The target is an Activator of Hsp90 ATPase homologue 1/2-like C-terminal domain-containing protein from Alphaproteobacteria.

Target sequence: MLARTEKMADDELVIERVFDAPVALVWRIWSDPEHLKRWFGPADFTCPVFELDFREGGTYRAMIHADKYGDSWFGGTFAQIRPNEKIVMSFAWEEGSGETHDTTITVTFAEKDGRTVQRFRQAPFPDVESRDSHYDGWSECLDKGLAYGERLAGEA

Starting nanobody, numbered sequentially along the chain: QVQLQESGGGSVQAGGSLKLSCAASGRTSGLNVMGWFRQAPGQDREFVATIFWKGATDYADSVKGRFTISRDNAKNTGYLQMNSLKPEDTAVYYCAAAHPFASDPRSRFHYWGQGTQVTVSS

This is the structural model for those sequences.
């Protein structure tokens, strides 16, 4: 399923996905590190480490791996957590893994007609090239999250 | 913003060698993939080589065994050592760089240099 196209400012990315799954299940794949480790990362990446203190003011630290890239570490702090509705967190790559510039990720969830609309936004990026590169990676990552969440829903 | 500047191009006889450099400036933290492409007149831009932050490399079949890509992460500079040059290696060579957050970097380079001419005469 293709993401909806939204107008984006030059320093932001926005990616939307619609899950054929209830919002509680979609929330669970974001709030449980054992689920996150199974889907996080672009297409050829795995996520062997996802440390998560899932509360406002809590921190997270994760690592994605692909043989060509090695280990890429990132993390941040949760600014807001509204169960089944919204996660706001900072995001930065650790030095040597990617851009160290801090950004904010906002993920919102809304259930409509038994399906969940997930909206992923990240900003501010320092330039369009950095934004586009992250858009490509997040698009692959969120496709994996969609497939994983729908697979879990079908197993119920 | 990332800016890439190539140097080291020039003219050489067939069988000769050249070493290209690509200096990255600006926001260079996390340029996990650097690469080289080339374009001869009237041809599509062709992949030559990539190197990842941790040192893994990939090469086009046409240059394997003759070209060696390397990088100095402390200097934010990539290099392409070109040995046993042939007239068909004549092209403008472009440095490219990408953020690591994509599974196939050959098609997803977002930063490009302006190019440096390499001419190999028979």
């Amino acid at each position: 399923m293709l993401a909806r196209t939204e107008k984006m400012a030059d320093d932001e990315l926005v990616i939307e996905r619609v899950f054929d799954a209830p919002v509680a299940l979609v929330w669970r794949i974001w709030s449980d590190p054992e689920h996150l480790k199974r889907w996080f990362g672009p297409a050829d990446f795995t996520c062997p480490v996802f440390e998560l203190d899932f509360r406002e003011g809590g921190t997270y630290r994760a690592m994605i791996h692909a043989d060509k890239y090695g280990d890429s570490w990132f993390g941040g702090t949760f600014a807001q957590i509204r169960p089944n509705e919204k996660i706001v967190m900072s995001f930065a790559w650790e030095e040597g893994s990617g851009e160290t510039h801090d950004t904010t990720i906002t993920v919102t969830f809304a259930e409509k007609d038994g399906r969940t609309v997930q909206r992923f936004r990240q900003a501010p990026f320092p330039d369009v090239e950095s934004r586009d590169s992250h858009y490509d990676g997040w698009s692959e990552c969120l496709d994996k999250g969609l497939a994983y969440g729908e697979r879990l829903a079908g197993e119920a | 913003q990332v800016q890439l500047q190539e140097s080291g191009g020039g003219s050489v006889q067939a069988g000769g060698s050249l070493k290209l450099s690509c200096a990255a400036s600006g926001r260079t933290s996390g340029l996990n993939v650097m690469g080289w492409f080339r374009q001869a007149p009237g041809q599509d831009r062709e992949f030559v080589a990539t190197i990842f932050w941790k040192g893994a490399t990939d090469y086009a079949d046409s240059v394997k065994g003759r070209f060696t890509i390397s990088r100095d992460n402390a200097k934010n500079t990539g290099y392409l050592q070109m040995n046993s040059l042939k007239p068909e290696d004549t092209a403008v060579y472009y440095c490219a760089a990408a953020h690591p957050f994509a599974s196939d970097p050959r098609s997803r380079f977002h930063y490009w240099g302006q190019g440096t001419q390499v001419t190999v005469s028979s």

All structures and binding effects described here are computed, and none has been measured.

The first step makes two swaps in the binder, R27N in CDR1 and H99Y in CDR3, and the design ranks about level with the start. One removes a positive charge and the other enlarges an aromatic ring, but neither design can be placed reliably on the target, so there are no contacts to compare. The start remains the baseline, the best design so far.

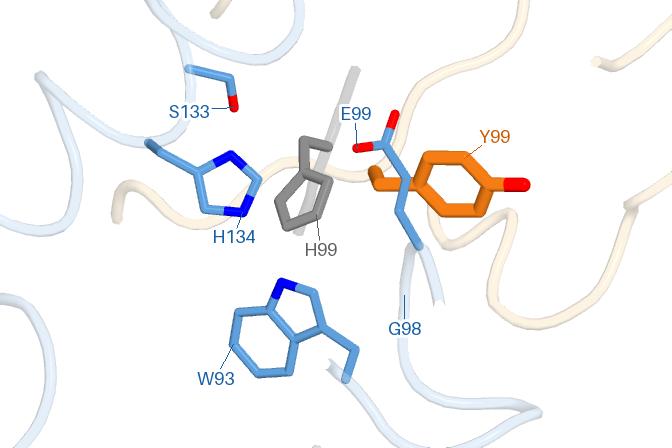
The H99Y swap, with the old side chain in gray, the new one in orange, and target Trp93, Gly98, Glu99, Ser133 and His134 in blue. Only one of the repeated predictions is pictured each time, with dashes for its possible hydrogen bonds; some don't hold up in repeat predictions, and the text doesn't count them.

Step two, Y111I in CDR3, ranks lower and is dropped. Isoleucine has neither the ring nor the hydroxyl of tyrosine, so one of those may matter, though the binding geometry is too uncertain to say which.

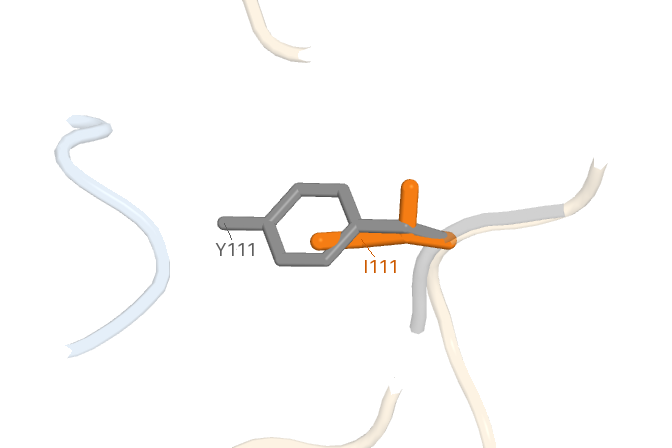
The Y111I swap, with the old binder laid onto the new pose and no target residue near enough to draw.

Pairing V33T in CDR1 with H110Y in CDR3, step three leaves the ranking essentially unchanged. Both swaps introduce a hydroxyl, but the nanobody still has no well-defined position on the target, and neither is kept.

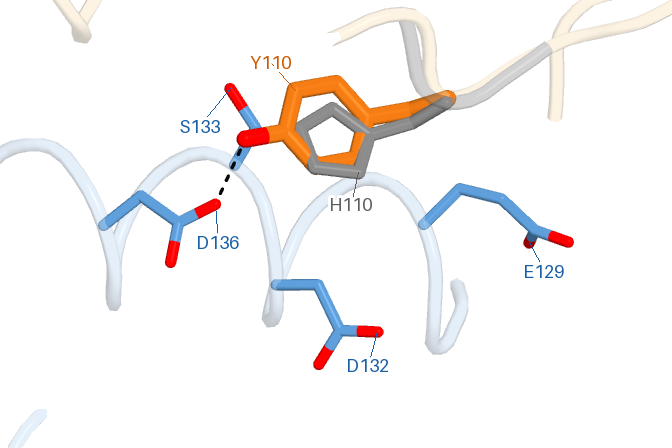
The H110Y swap with target Glu129, Asp132, Ser133 and Asp136.

Step four tries R27I alone, and the result is expected to be a weaker binder. Since asparagine is tolerated here alongside H99Y, the position may prefer a polar side chain to a branched hydrophobic one. No dependable contacts support that reading, and the baseline stays.

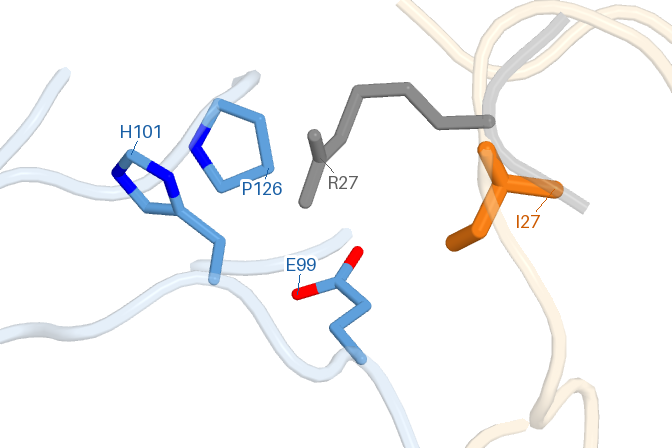
The R27I swap with target Glu99, His101 and Pro126.

In step five, S29A in CDR1 and P105D in CDR3 together rank lower. The first removes a hydroxyl, while the second trades a rigid ring for a negative charge. Without a settled complex I cannot explain the loss, and both are set aside.

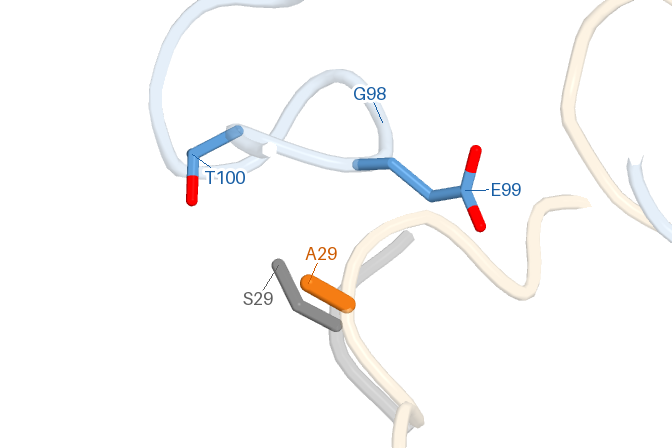
The S29A swap beside target Gly98, Glu99 and Thr100.

Step six, S29E, ranks about the same as the baseline. This variant can be placed on the target, but binder Glu29 only grazes target Glu95, Gly98, Glu99 and Thr100. That acidic loop offers a carboxylate no obvious partner, and the swap is not carried forward.

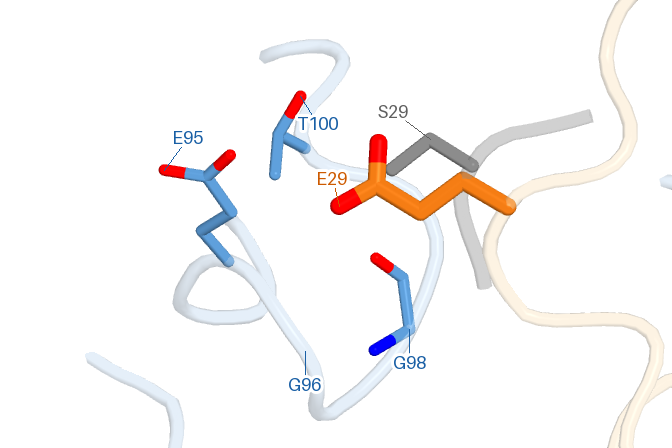
The S29E swap with target Glu95, Gly96, Gly98 and Thr100.

With W53K in CDR2, step seven is expected to give a stronger binder, and it becomes the baseline. Unlike the start, it has a defined binding mode, in which binder Lys53 brushes target Tyr69, Gly96 and Ser97. Such light contact hardly explains the gain. Removing the bulky indole may let the loops settle, or the positive charge may suit this generally acidic surface.

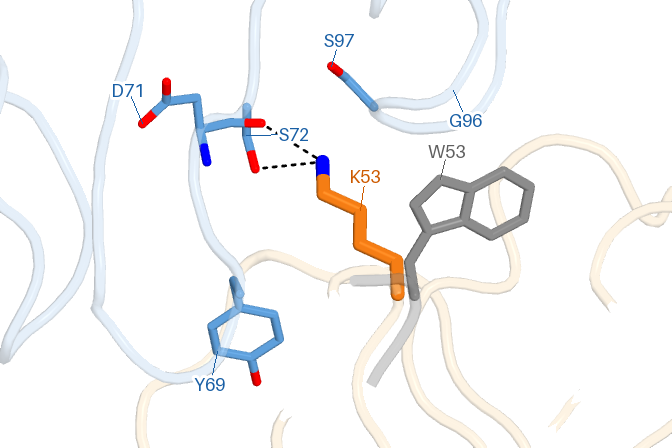
The W53K swap with target Tyr69, Asp71, Ser72, Gly96 and Ser97.

Step eight adds F52M in CDR2 and H99R in CDR3, and ranks lower than the new baseline. Beforehand, binder Phe52 rests against target Lys68 and Tyr69. Binder His99 lies against target Glu99 and hydrogen-bonds to it, with a further backbone hydrogen bond to target Ser133. Afterwards the placement is uncertain. Arginine might seem a natural partner for glutamate, but both swaps replace a ring with a flexible chain, and either could spoil the fit. Neither is kept.

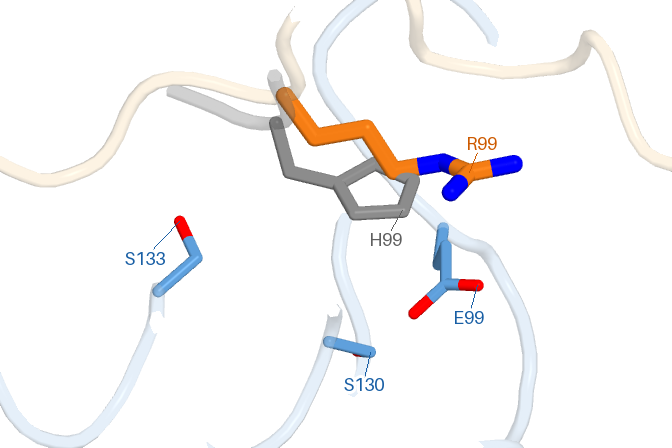
The H99R swap with target Glu99, Ser130 and Ser133.

Step nine combines F52E with A102P in CDR3 and ranks far lower, so it is discarded. The baseline has the Phe52 packing and a backbone hydrogen bond from binder Ala102 to target Tyr69, whereas the variant has no reliable binding mode. Glutamate is a poor substitute for an aromatic face, and proline removes the backbone NH and restricts the loop. Either could be responsible.

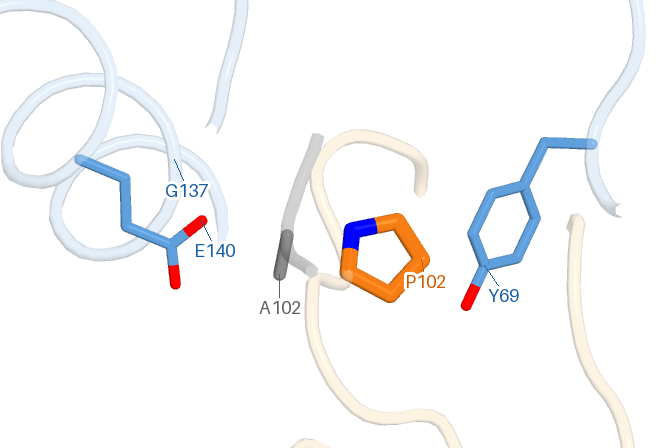
The A102P swap with target Tyr69, Gly137 and Glu140.

In step ten, A102P comes with K54R in CDR2, and the design is expected to be a weaker binder. Binder Lys54 sits against target Gly70 in the baseline, but the variant's contacts cannot be assigned. Because arginine preserves the charge and both designs containing Pro102 lose ground, I suspect the proline, although it is never tested alone. The baseline holds.

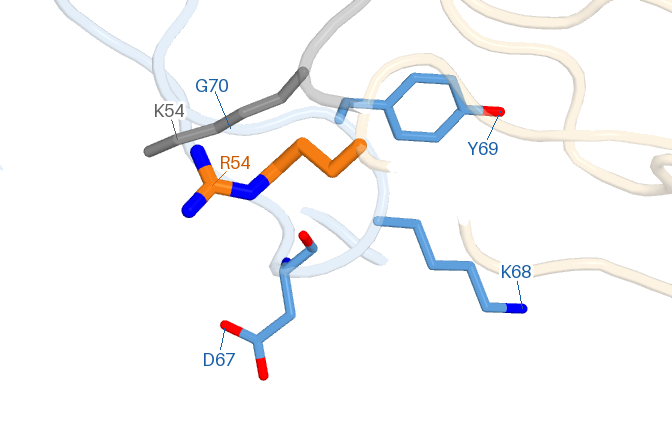
The K54R swap with target Asp67, Lys68, Tyr69 and Gly70.

Step eleven, F52Y with D104S in CDR3, ranks higher, and both swaps join the baseline. Binder Tyr52 preserves the aromatic packing against target Lys68 and Tyr69. Binder Asp104 has no persistent partner, while its replacement lightly touches target Glu140, so removing the charge may relieve repulsion.

Elsewhere, binder Asn32 now meets target Tyr69, and binder Lys54 gains packing and a main-chain hydrogen bond with target Lys68. Binder Gln1 leaves target Asp127, and binder Arg27 loses its salt bridges to target Glu99 and Asp127. The net gain cannot be assigned to one swap.

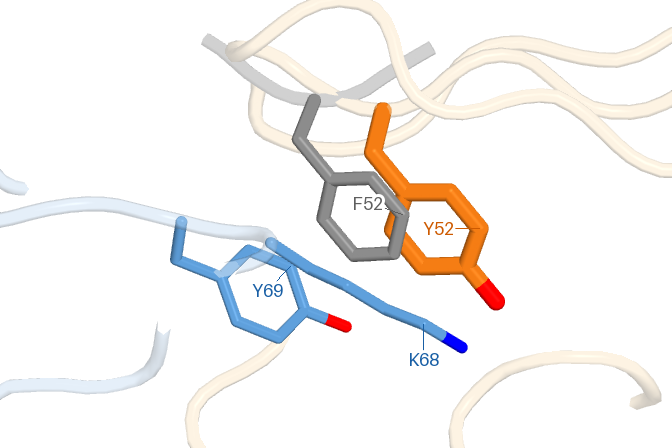
The F52Y swap with target Lys68 and Tyr69.

S29T and S104T make up step twelve, which ranks lower. Binder Ser29 hydrogen-bonds to the backbone of target Gly96 and Gly98, whereas Thr29 merely leans on Gly96. Binder Thr104 loses the light touch on target Glu140. The extra methyl groups may interfere with close approach.

The neighbours shift too. Binder Ser103 loses its backbone hydrogen bond to target Glu140, and binder His110 trades packing against target Glu129 for a hydrogen bond to target Asp136. New salt bridges from binder Arg27 and Arg108 to target Glu99 and Glu140, respectively, apparently do not compensate, and both serines stay.

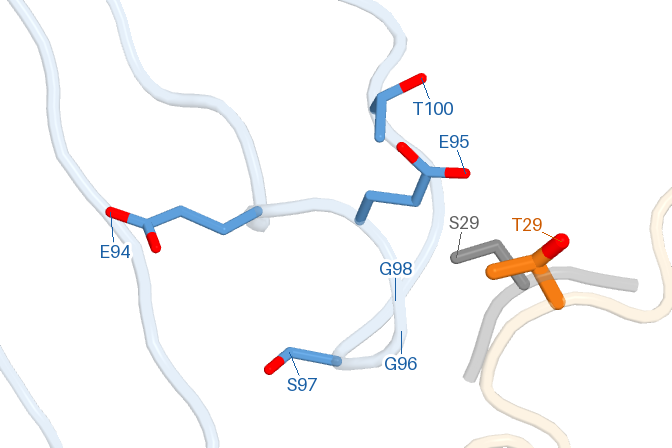
The S29T swap with target Glu94, Glu95, Gly96, Ser97, Gly98 and Thr100.

Step thirteen, S29K with F101T in CDR3, is expected to yield a far weaker binder and is dropped. In the baseline, binder Phe101 nestles among target Pro42, Ile64, Trp93, His134, Gly137 and Trp138. Threonine is probably too small and polar for this largely hydrophobic pocket, and the variant has no settled position. Lys29 also gives up the serine that bonds to the target's glycine loop, so the damage may be shared.

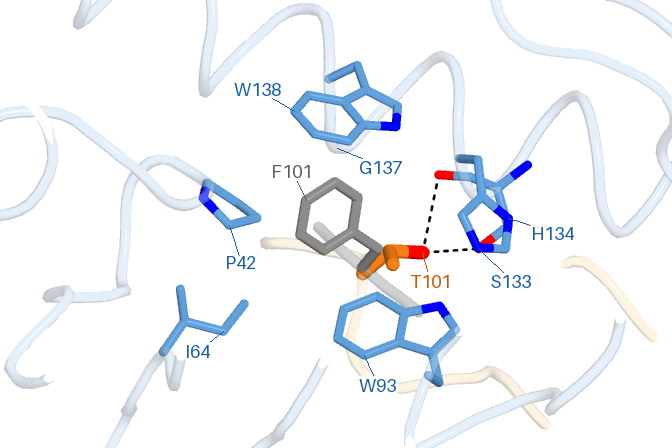
The F101T swap with target Pro42, Ile64, Trp93, Ser133, His134, Gly137 and Trp138.

Two CDR3 swaps, S103K and H110N, rank lower in step fourteen. Binder Ser103 contacts target Asp44 and hydrogen-bonds to target Glu140 through both backbone and side chain. Lys103 only rests against Glu140, forming no salt bridge. Binder Asn110 replaces the histidine's packing with hydrogen bonds to target Ser133 and the backbone of target Glu129, and binder Lys54 loses its main-chain bond to target Lys68. Complementary charge seems insufficient to offset these losses, and the baseline is unchanged.

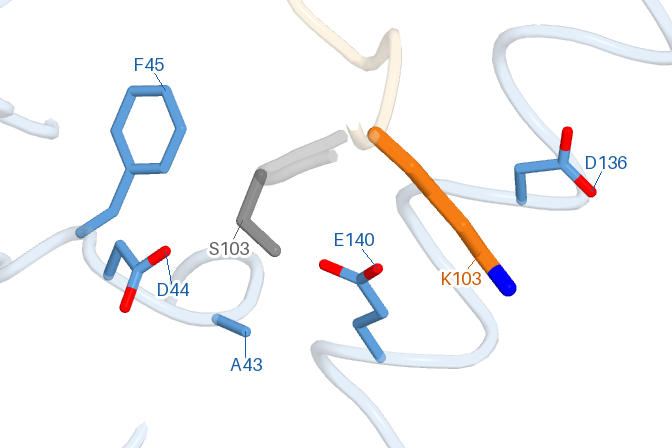
The S103K swap with target Ala43, Asp44, Phe45, Asp136 and Glu140.

Step fifteen introduces K54N and P105S and ranks far higher, so both are kept. Binder Lys54 lies along target Lys68, Tyr69 and Gly70. The shorter Asn54 retains the packing and main-chain bond with Lys68 and adds a hydrogen bond to the backbone of target Asp67. Where binder Pro105 only skims target Tyr69, Ser105 hydrogen-bonds to target Glu140.

Binder Arg27 also recovers its salt bridges to target Glu99 and Asp127, and binder Lys53 exchanges a hydrogen bond to the target's Gly96 backbone for a main-chain bond with target Lys68. Packing is lost between binder Asn32 and target Tyr69, and between binder Ser103 and target Asp44. Better hydrogen bonding plausibly explains the gain, though the two swaps are not separated.

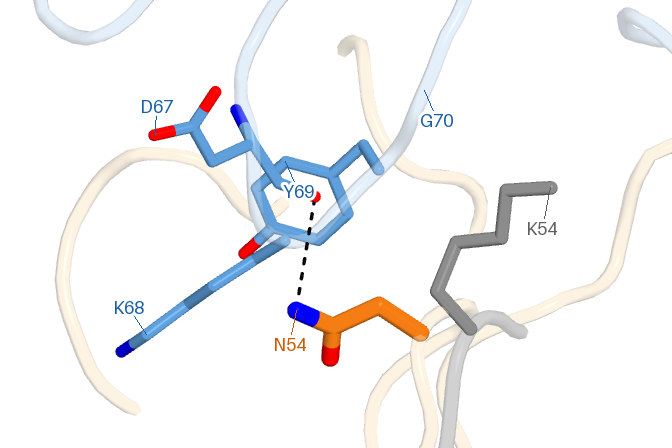
The K54N swap with target Asp67, Lys68, Tyr69 and Gly70.

The best design overall carries F52Y, W53K, K54N, D104S and P105S. It has a confidently modelled interface and is expected to be a far stronger binder than the start.

Final sequence: QVQLQESGGGSVQAGGSLKLSCAASGRTSGLNVMGWFRQAPGQDREFVATIYKNGATDYADSVKGRFTISRDNAKNTGYLQMNSLKPEDTAVYYCAAAHPFASSSRSRFHYWGQGTQVTVSS

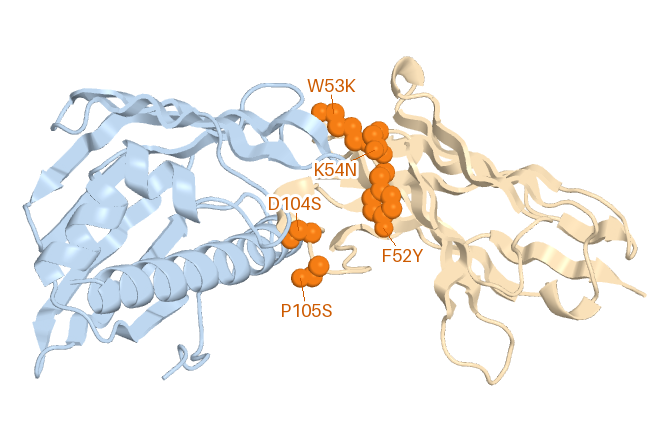
The whole final complex, with the target in pale blue, the binder in pale orange and the side chains that differ from the start as orange spheres.

Against this target, the predictions favor an aromatic anchor surrounded by close polar contacts. Binder Phe101 fills the pocket around target Trp93 and Trp138. Small, neutral serines suit binder positions 103 to 105, where the Ser103 backbone bonds to target Tyr69 and the other two bond to target Glu140. In CDR2, the preferred combination is an aromatic ring at 52, lysine rather than tryptophan at 53, and asparagine at 54, all engaging the target from Asp67 to Tyr69.

Around these, binder Ser29 bonds to the target's glycine loop, while binder Arg27, His99, Arg108, His110 and Tyr111 supply partners for the acidic target residues Glu99, Asp127 and Asp136. The predictions disfavor isoleucine at binder positions 27 and 111. With the caution due to paired swaps, they also argue against shrinking Phe101, putting proline at 102, losing the ring at 52, or enlarging the interface serines once their contacts are established.